The surface this binder covers is a patch of strands and loops on a bacterial protein annotated as ATP F0F1 synthase, possibly a single domain of it. The binder is a 71-residue miniprotein that meets the patch with two helices and two strands.

Target sequence: MDFLIAKVKGRSRPNHFKLLSDVTIFNFTISTDSCVEYDPGHNLDEDGWFKLSDFKTRPFCPDFIKNNQATAEFNQILSSSYKDIVYLCSFQNIGICFQKVTPSLYLNNPMLCFGENVTVEQTGRKIFINSLPDAIYIASQDILVFKNLATISSIFKGIDLLYKEATQEEVRTFLDEPFINLAANYSAEIVSKSNRKRIALAMDILSEMEEDVKNEMFNYIHTYCKHINYDPGQKQFSIADDVQLKFLLYGIEQKFYTTPYTHEKRLANSVQKLG

Starting binder: MKVTREEAEELAREVFREIQKVIKSKSAVVVGLKDGQLQLGIKAEKPEDLNEAVKIALRHFREFEAEVRRR

Here is the predicted structure of the unmutated complex.
């Protein structure tokens, strides 16, 4: 029997309550074989999902999952608690589906509320049900799948610690590489947070490369990035700002490609490994 | 998959009419769009009416989403 529970904010226990009985909220399919291991440098396409293994051992895994709580162990929510709901959990055949709950700001959305009277609700008294969950726990494999780490960080407090950024010292080390020539007005101190994340991935990629492979990669990057000066004699890219650094990092990630039939140069928005 | 505001409003009205056939207490239905996803907001006075209202609304949403995908 499928059911829906809600977590209520606050320190009181219990803080998870049954909201709905005998209802299946989400109607979709997912295959864990097509999910991508979580990596902060990867962008997912519309149909893609990240996965995180060994979920029960994580400190942010909810107790009702760690303890395998059954339906009967959840008391019915009181209507006075609806305003304090922070997320929903739908127990379904596919898994435990999580949805973040945000306050309803009907005045900020082009929505009309049709009921006995046409009204505009100014409170968060409505429960929004999305067409897709924000995360799914699949017990048979002990994995969590999700689309956006930032969205689920409000559900699984602490999960964002899996997110790796290059430290300030690592950023300095990367920018001191022989293949980078920094402009006088650009330095490690002003590298954006997004590029610090890309640098962490790039350092891992480069650590496994032989020097001749790196030189081939530099020629590849040069072919696509004409707006970044490259000196083939010195094998150096001149980097003057955060945008140029971003495109160098995209190249290290091999995000540039040319279509085989139309010969169009493109930047990959998201990737999924096929092999 | 894009849904127009007019389509969302018509879906909301249809869902409300169907809920009213079954549920006599006060209820409300709201349909919105967020990040390309349909959202359903439901309000009912009694917990048992909320459960039934959600079941009715989800059936119509699934039918509507299937029609949109076939476009």
């Amino acid at each position: 029997m499928d059911f829906l529970i809600a977590k209520v904010k606050g320190r009181s226990r219990p803080n998870h309550f049954k909201l709905l009985s005998d209802v299946t909220i989400f109607n979709f399919t997912i295959s864990t074989d097509s999910c991508v291991e979580y990596d902060p440098g990867h962008n997912l396409d519309e149909d893609g999902w990240f996965k995180l293994s060994d979920f029960k051992t994580r400190p942010f895994c909810p107790d009702f999952i760690k303890n395998n709580q059954a339906t009967a162990e959840f008391n019915q929510i009181l209507s006075s608690s609806y305003k304090d709901i922070v997320y929903l959990c739908s127990f379904q055949n596919i898994g435990i589906c999580f949805q973040k709950v945000t306050p309803s700001l009907y005045l900020n959305n082009p929505m009309l509320c049709f009921g006995e009277n046409v009204t505009v609700e100014q409170t968060g008294r409505k429960i929004f049900i999305n067409s897709l969950p924000d995360a799914i726990y699949i017990a048979s494999q002990d994995i969590l799948v999700f689309k956006n780490l930032a969205t689920i960080s409000s559900i699984f407090k602490g999960i964002d610690l899996l997110y790796k950024e290059a430290t300030q010292e690592e950023v300095r080390t990367f920018l001191d590489e022989p293949f980078i020539n920094l402009a006088a007005n650009y330095s490690a101190e002003i590298v954006s947070k997004s590029n610090r994340k890309r640098i962490a991935l790039a350092m891992d990629i480069l650590s496994e490369m032989e020097e001749d492979v790196k030189n081939e990669m530099f020629n590849y990057i040069h072919t696509y990035c004409k707006h970044i000066n490259y000196d083939p004699g010195q094998k150096q890219f001149s980097i003057a700002d955060d945008v140029q650094l971003k495109f160098l990092l995209y190249g290290i990630e091999q995000k540039f490609y040319t279509t085989p039939y139309t010969h169009e140069k493109r930047l990959a928005n998201s990737v999924q490994k096929l092999g | 998959m894009k849904v127009t505001r007019e389509e969302a409003e018509e879906l909301a009205r249809e869902v409300f009419r169907e809920i009213q056939k079954v549920i006599k207490s006060k209820s409300a239905v709201v349909v919105g769009l967020k990040d390309g996803q349909l959202q359903l907001g439901i309000k009912a006075e009694k917990p048992e009416d909320l459960n039934e209202a959600v079941k009715i609304a989800l059936r119509h949403f699934r039918e509507f989403e299937a029609e949109v995908r076939r476009r």

Every structure and outcome here is computed rather than measured, with the effect of each swap inferred from a predicted interface. Each design is built on the current lead, the best so far, and compared with it.

## R5Y

What happens when an arginine in the binder's first helix becomes tyrosine? Computed binding goes down. R5 only grazes target L112, and the variant cannot be placed reliably, so the contacts do not explain the loss.

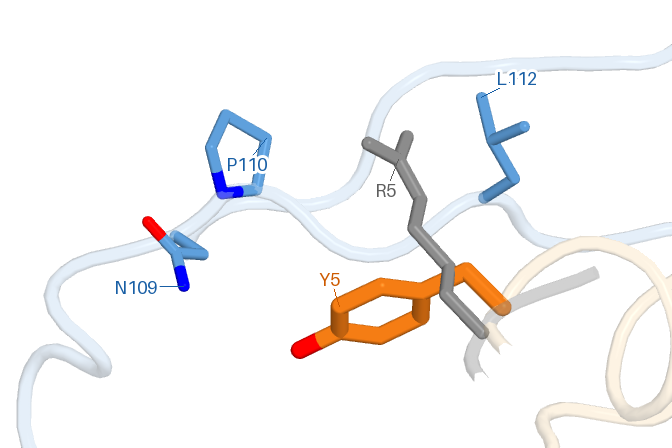
R5Y beside target N109, P110 and L112, with the old side chain in gray, the new one in orange and target residues in blue. These views use one predicted model apiece and draw its polar contacts as dashes; the text goes by what most predictions agree on, which may be fewer bonds.

## N51M

Can methionine stand in for asparagine in the binder's second helix? The swap is predicted to impair binding. N51 rests against target L20 and hydrogen-bonds to the backbone of target S21. Methionine has no amide to make that bond, which may be why no dependable complex emerges.

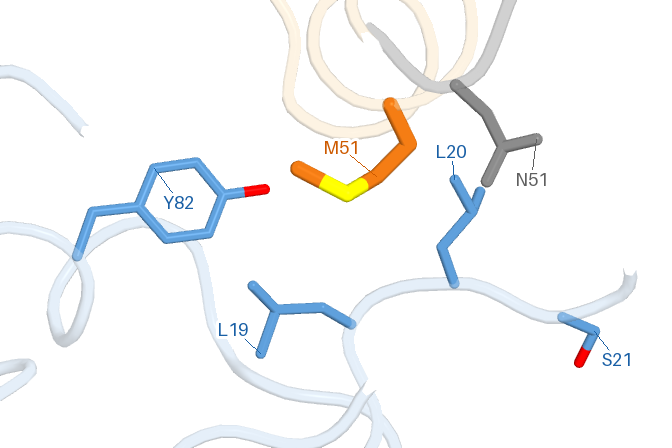
N51M with target L19, L20, S21 and Y82.

## V31L and L50F

How does the binder fare with larger hydrophobic residues in its first strand and second helix? The pair brings a predicted loss and an uncertain placement. V31 brushes target M111, while L50 lies against target L20. Either replacement could crowd its site, but their effects cannot be separated.

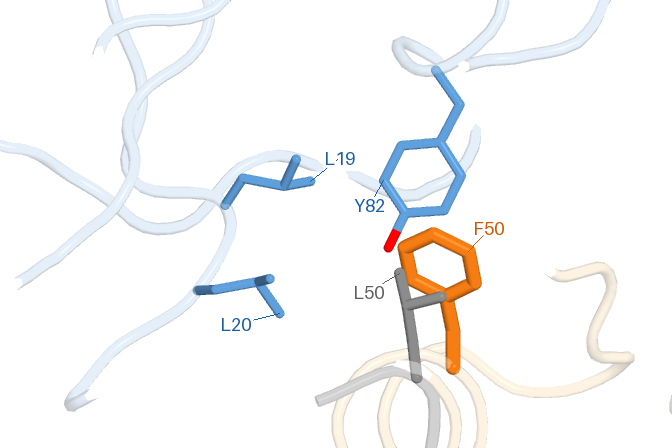
L50F with target L19, L20 and Y82.

## V31L and L38N

What if V31L comes with a polar swap in the binder's second strand? Binding is predicted to weaken, and the arrangement is unresolved. L38 lightly touches target I129, N130 and S131. Asparagine is less suited to strands than leucine, though V31L, shared with the previous design, could equally be responsible.

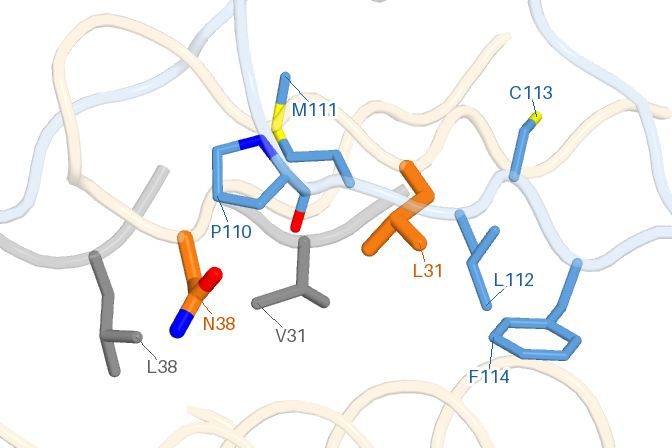
L38N and V31L laid onto the earlier design's pose, with target P110 through F114.

## V30M and G32L

Is there room for more bulk along the binder's first strand? Computed binding falls. V30 nestles among target M111, C113 and K126, and G32 just reaches M111. The variant has no trustworthy placement, perhaps because longer side chains hold this strand away from the target.

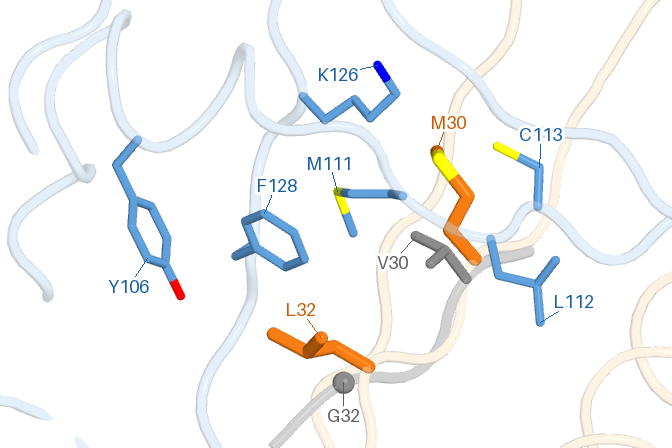
V30M and G32L with target Y106, M111, L112, C113, K126 and F128.

## I42V

Does trimming one carbon from a side chain in the binder's second strand matter? Computed binding is about unchanged. I42 skims target I127, whereas V42 pairs with it through a backbone hydrogen bond as the binder shifts. The new bond brings no clear advantage, and the starting design remains the current lead.

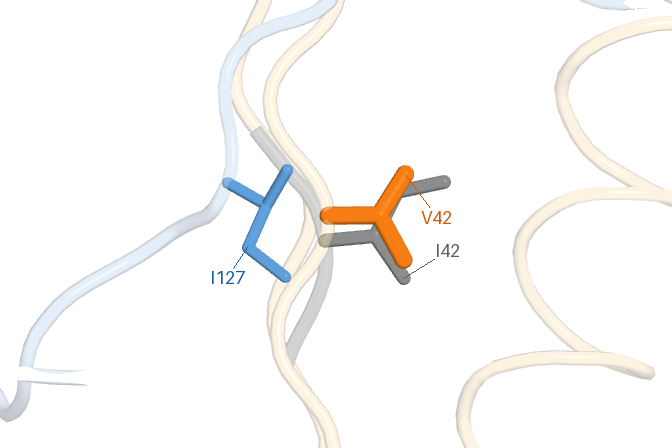
I42V with target I127.

## I42V and A44L

What if I42V is joined by a leucine in the following loop? This is a predicted gain, and both swaps enter the current lead. V42 again bonds to the backbone of target I127. Where A44 has no consistent partner, L44 reaches target Y82 and I127. Since I42V alone changes little, the added hydrophobic packing probably makes the difference, at least with valine present.

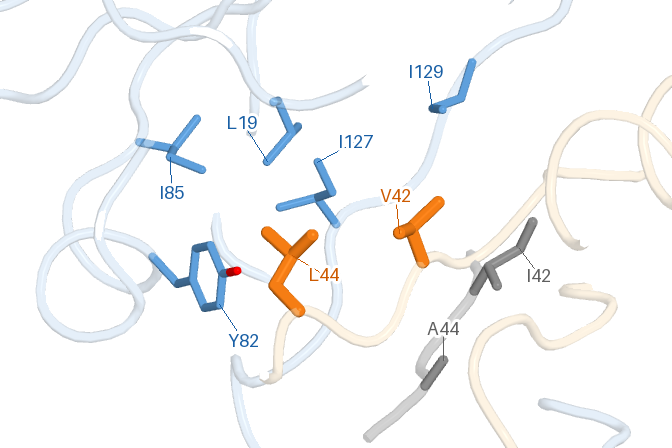
I42V and A44L with target L19, Y82, I85, I127 and I129.

## E45L

How about another leucine next door? It is predicted to weaken binding. Binder E45 sits at the fringe of target R125, while L45 makes a backbone hydrogen bond with target Y82. The binder shifts, bringing its L44 against target R125 and its L50 against target L19. Losing a negative charge near that arginine may outweigh these additions.

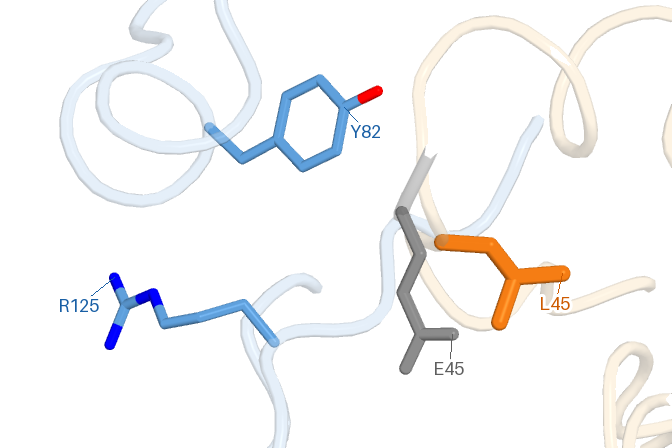
E45L with target Y82 and R125.

## V22A and L44A

What follows when binder position 44 returns to alanine and V22, in the first helix, also becomes alanine? Computed binding drops sharply, leaving no reliable complex. Removing the leucine that meets target Y82 and I127 is a likely cause. V22 has no regular target contact, but it may support the binder's fold and share the blame.

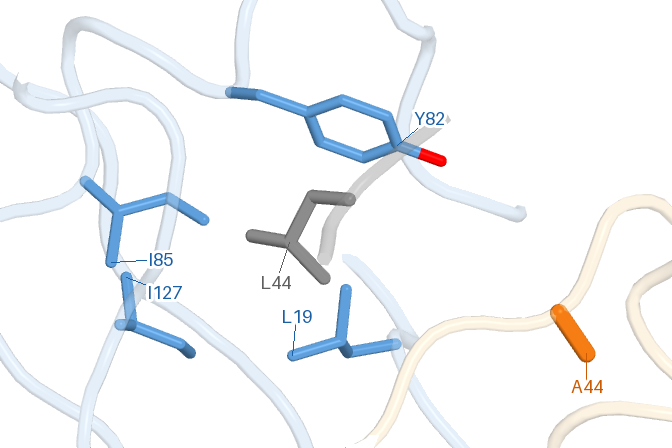
L44A laid onto the earlier design's pose, with target L19, Y82, I85 and I127.

## L33W and L58R

Can two binder leucines give way to tryptophan and arginine? The predicted loss is large, and the placement is doubtful. In the first strand, L33 pairs its backbone with target L112 and leans on target F114. In the second helix, L58 covers target I25. Tryptophan may be too bulky for the former site, or arginine too polar for the latter.

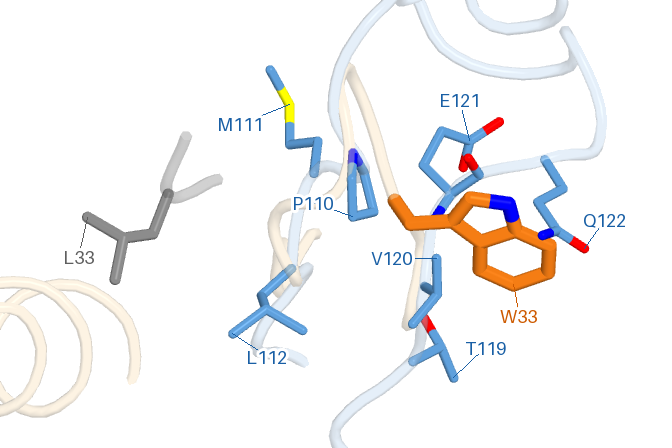
L33W laid onto the earlier design's pose, with target P110 through L112 and T119 through Q122.

## V31I and N51P

What do isoleucine in the first strand and proline in the second helix do together? They are predicted to impair binding severely, with no settled arrangement. In the current lead, V31 shares a backbone hydrogen bond with target F114, and N51 touches target L20 and S21 while bonding to the S21 backbone. Proline, like methionine, lacks asparagine's amide and can also distort a helix, although V31I may contribute too.

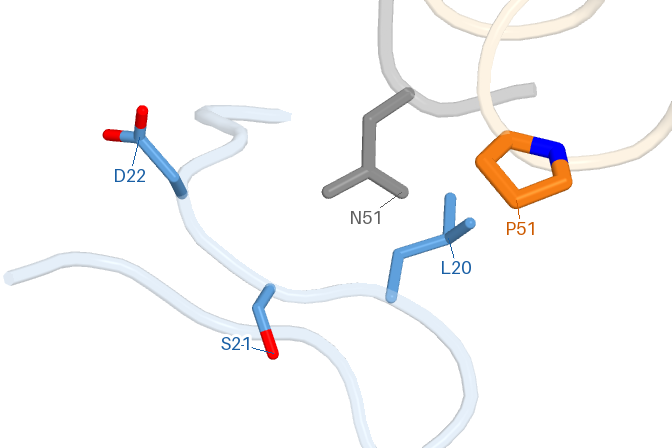
N51P with target L20, S21 and D22.

## K43E

What comes of reversing a charge in the loop after the binder's second strand? Computed binding goes down. K43 lies at the edge of target R125 and K126, so glutamate might seem the better partner. Yet the variant cannot be positioned with confidence, and these contacts leave the result unexplained.

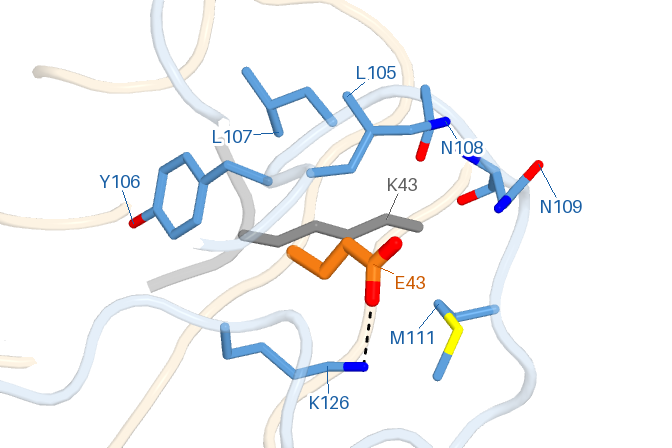
K43E with target L105 through N109, M111 and K126.

## A28G

Does removing a methyl group just before the binder's first strand have any effect? It is predicted to improve binding, and A28G joins the current lead. Neither residue holds a lasting target contact. Elsewhere, binder E9 now meets target V118, while binder F16 packs against target E116 and binder S27 makes a backbone hydrogen bond with it. Glycine's flexibility may let the loop and first helix settle closer.

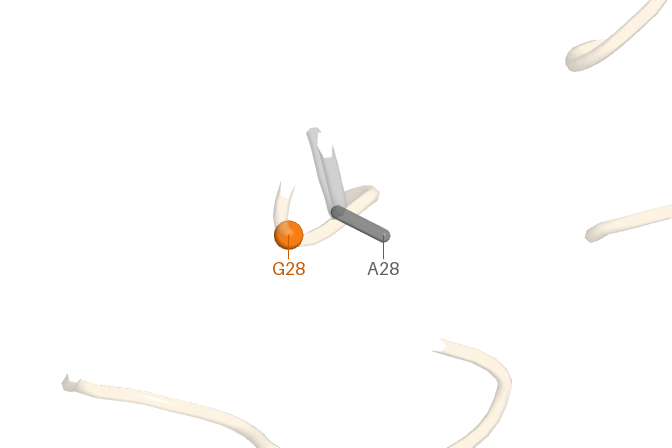
A28G, with no target residue close enough to be drawn.

## K34E and K43E

How does K43E behave on this lead, alongside a charge reversal in the first strand? Binding is predicted to weaken greatly, and no convincing complex forms. Binder K34 lies against target M111, and binder K43 now against target K126. The shorter glutamate may not reproduce lysine's packing. K43E is unfavorable in the earlier design too, but its share of this loss is unknown.

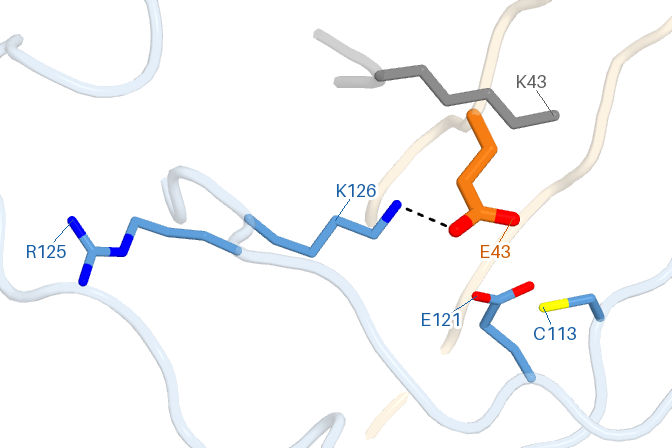
K43E with target C113, E121, R125 and K126.

## F16K and V54A

What if a phenylalanine in the first helix becomes lysine while a valine in the second shrinks? The result is a predicted loss, with the binder sitting differently. F16 covers target G115 and E116, whereas K16 finds no stable partner. Binder A54 still contacts target L20, as V54 does. That points toward the missing aromatic ring, though neither swap is tested alone.

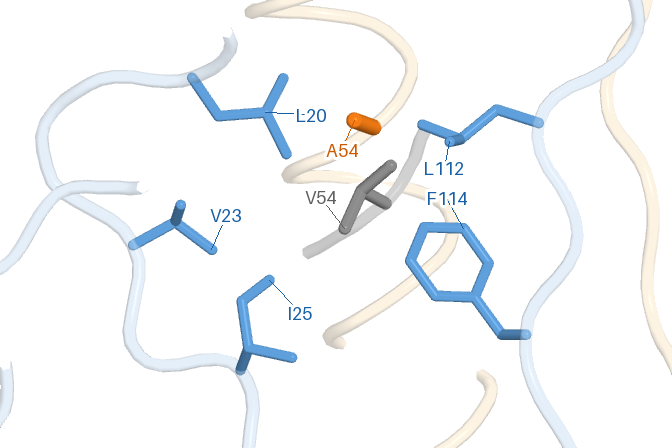
V54A with target L20, V23, I25, L112 and F114.

## A12G and F61I

What happens with a smaller residue in each helix, glycine in the first and isoleucine in the second? Computed binding goes up, and both swaps are kept. Binder A12 grazes target F114 and V118, G12 grazes F114 and G115, and position 61 has no persistent target contact either way.

Binder R5 gains packing against target F114, and binder R13 a backbone hydrogen bond with target G115. In exchange, binder S27 and L33 lose their hydrogen bonds to target E116 and L112, and binder K34 no longer packs against target M111. The first helix may be resettling around F114, but neither swap can be credited alone.

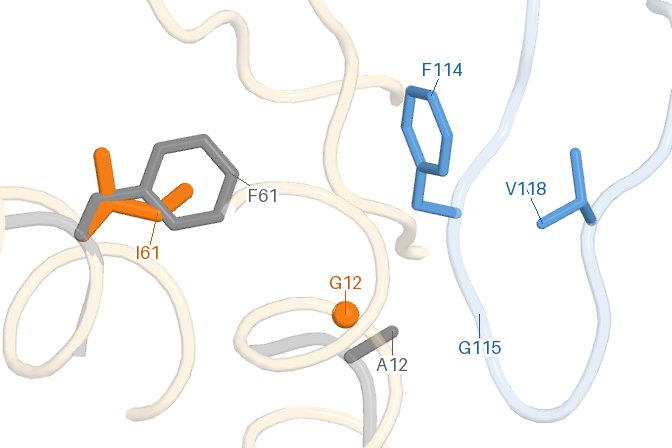
A12G and F61I with target F114, G115 and V118.

## The resulting binder

The best design overall carries A12G, A28G, I42V, A44L and F61I. Its interface is modelled with confidence, and its predicted binding is far better than that of the starting design.

Final binder: MKVTREEAEELGREVFREIQKVIKSKSGVVVGLKDGQLQLGVKLEKPEDLNEAVKIALRHIREFEAEVRRR

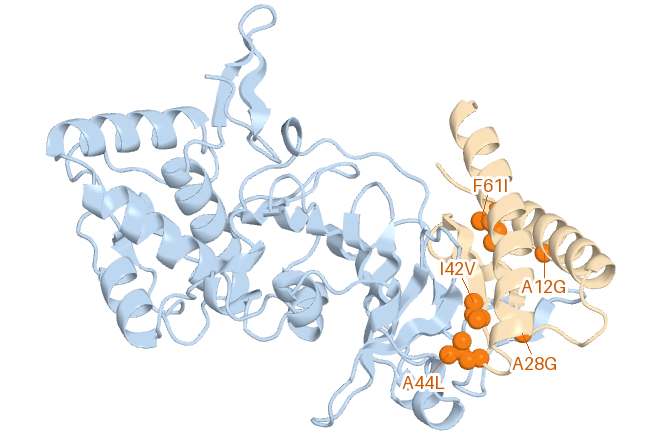
The whole final complex, with the target in pale blue, the binder in pale orange and side chains that differ from the start as orange spheres.

The predictions favor a binder whose strands pair with the target's backbone: binder V31 with target F114, L40 with I129, and V42 with I127. Just beyond them, they favor a hydrophobic side chain such as leucine at binder position 44, reaching target L19 and Y82.

Along the binder's second helix, the favored pattern is aliphatic residues at 50, 54 and 58 over target L20 and I25, with polar anchors among them. Binder N51 bonds to the backbone of target S21, K55 forms a salt bridge with target D22, and R62 bonds to the backbone of target I25. The first helix covers target F114 through E116 and V118, with an aromatic ring at binder position 16. Glycine is favored at 28, and at 12 when paired with I61, apparently through contacts made elsewhere.

The predictions argue against R5Y, N51M, K43E and E45L, each tested alone. Less certainly, because the swaps come in pairs, they also discourage enlarging binder positions 30 through 33, shrinking L44, putting proline at 51, or placing a charge at 16 or 58.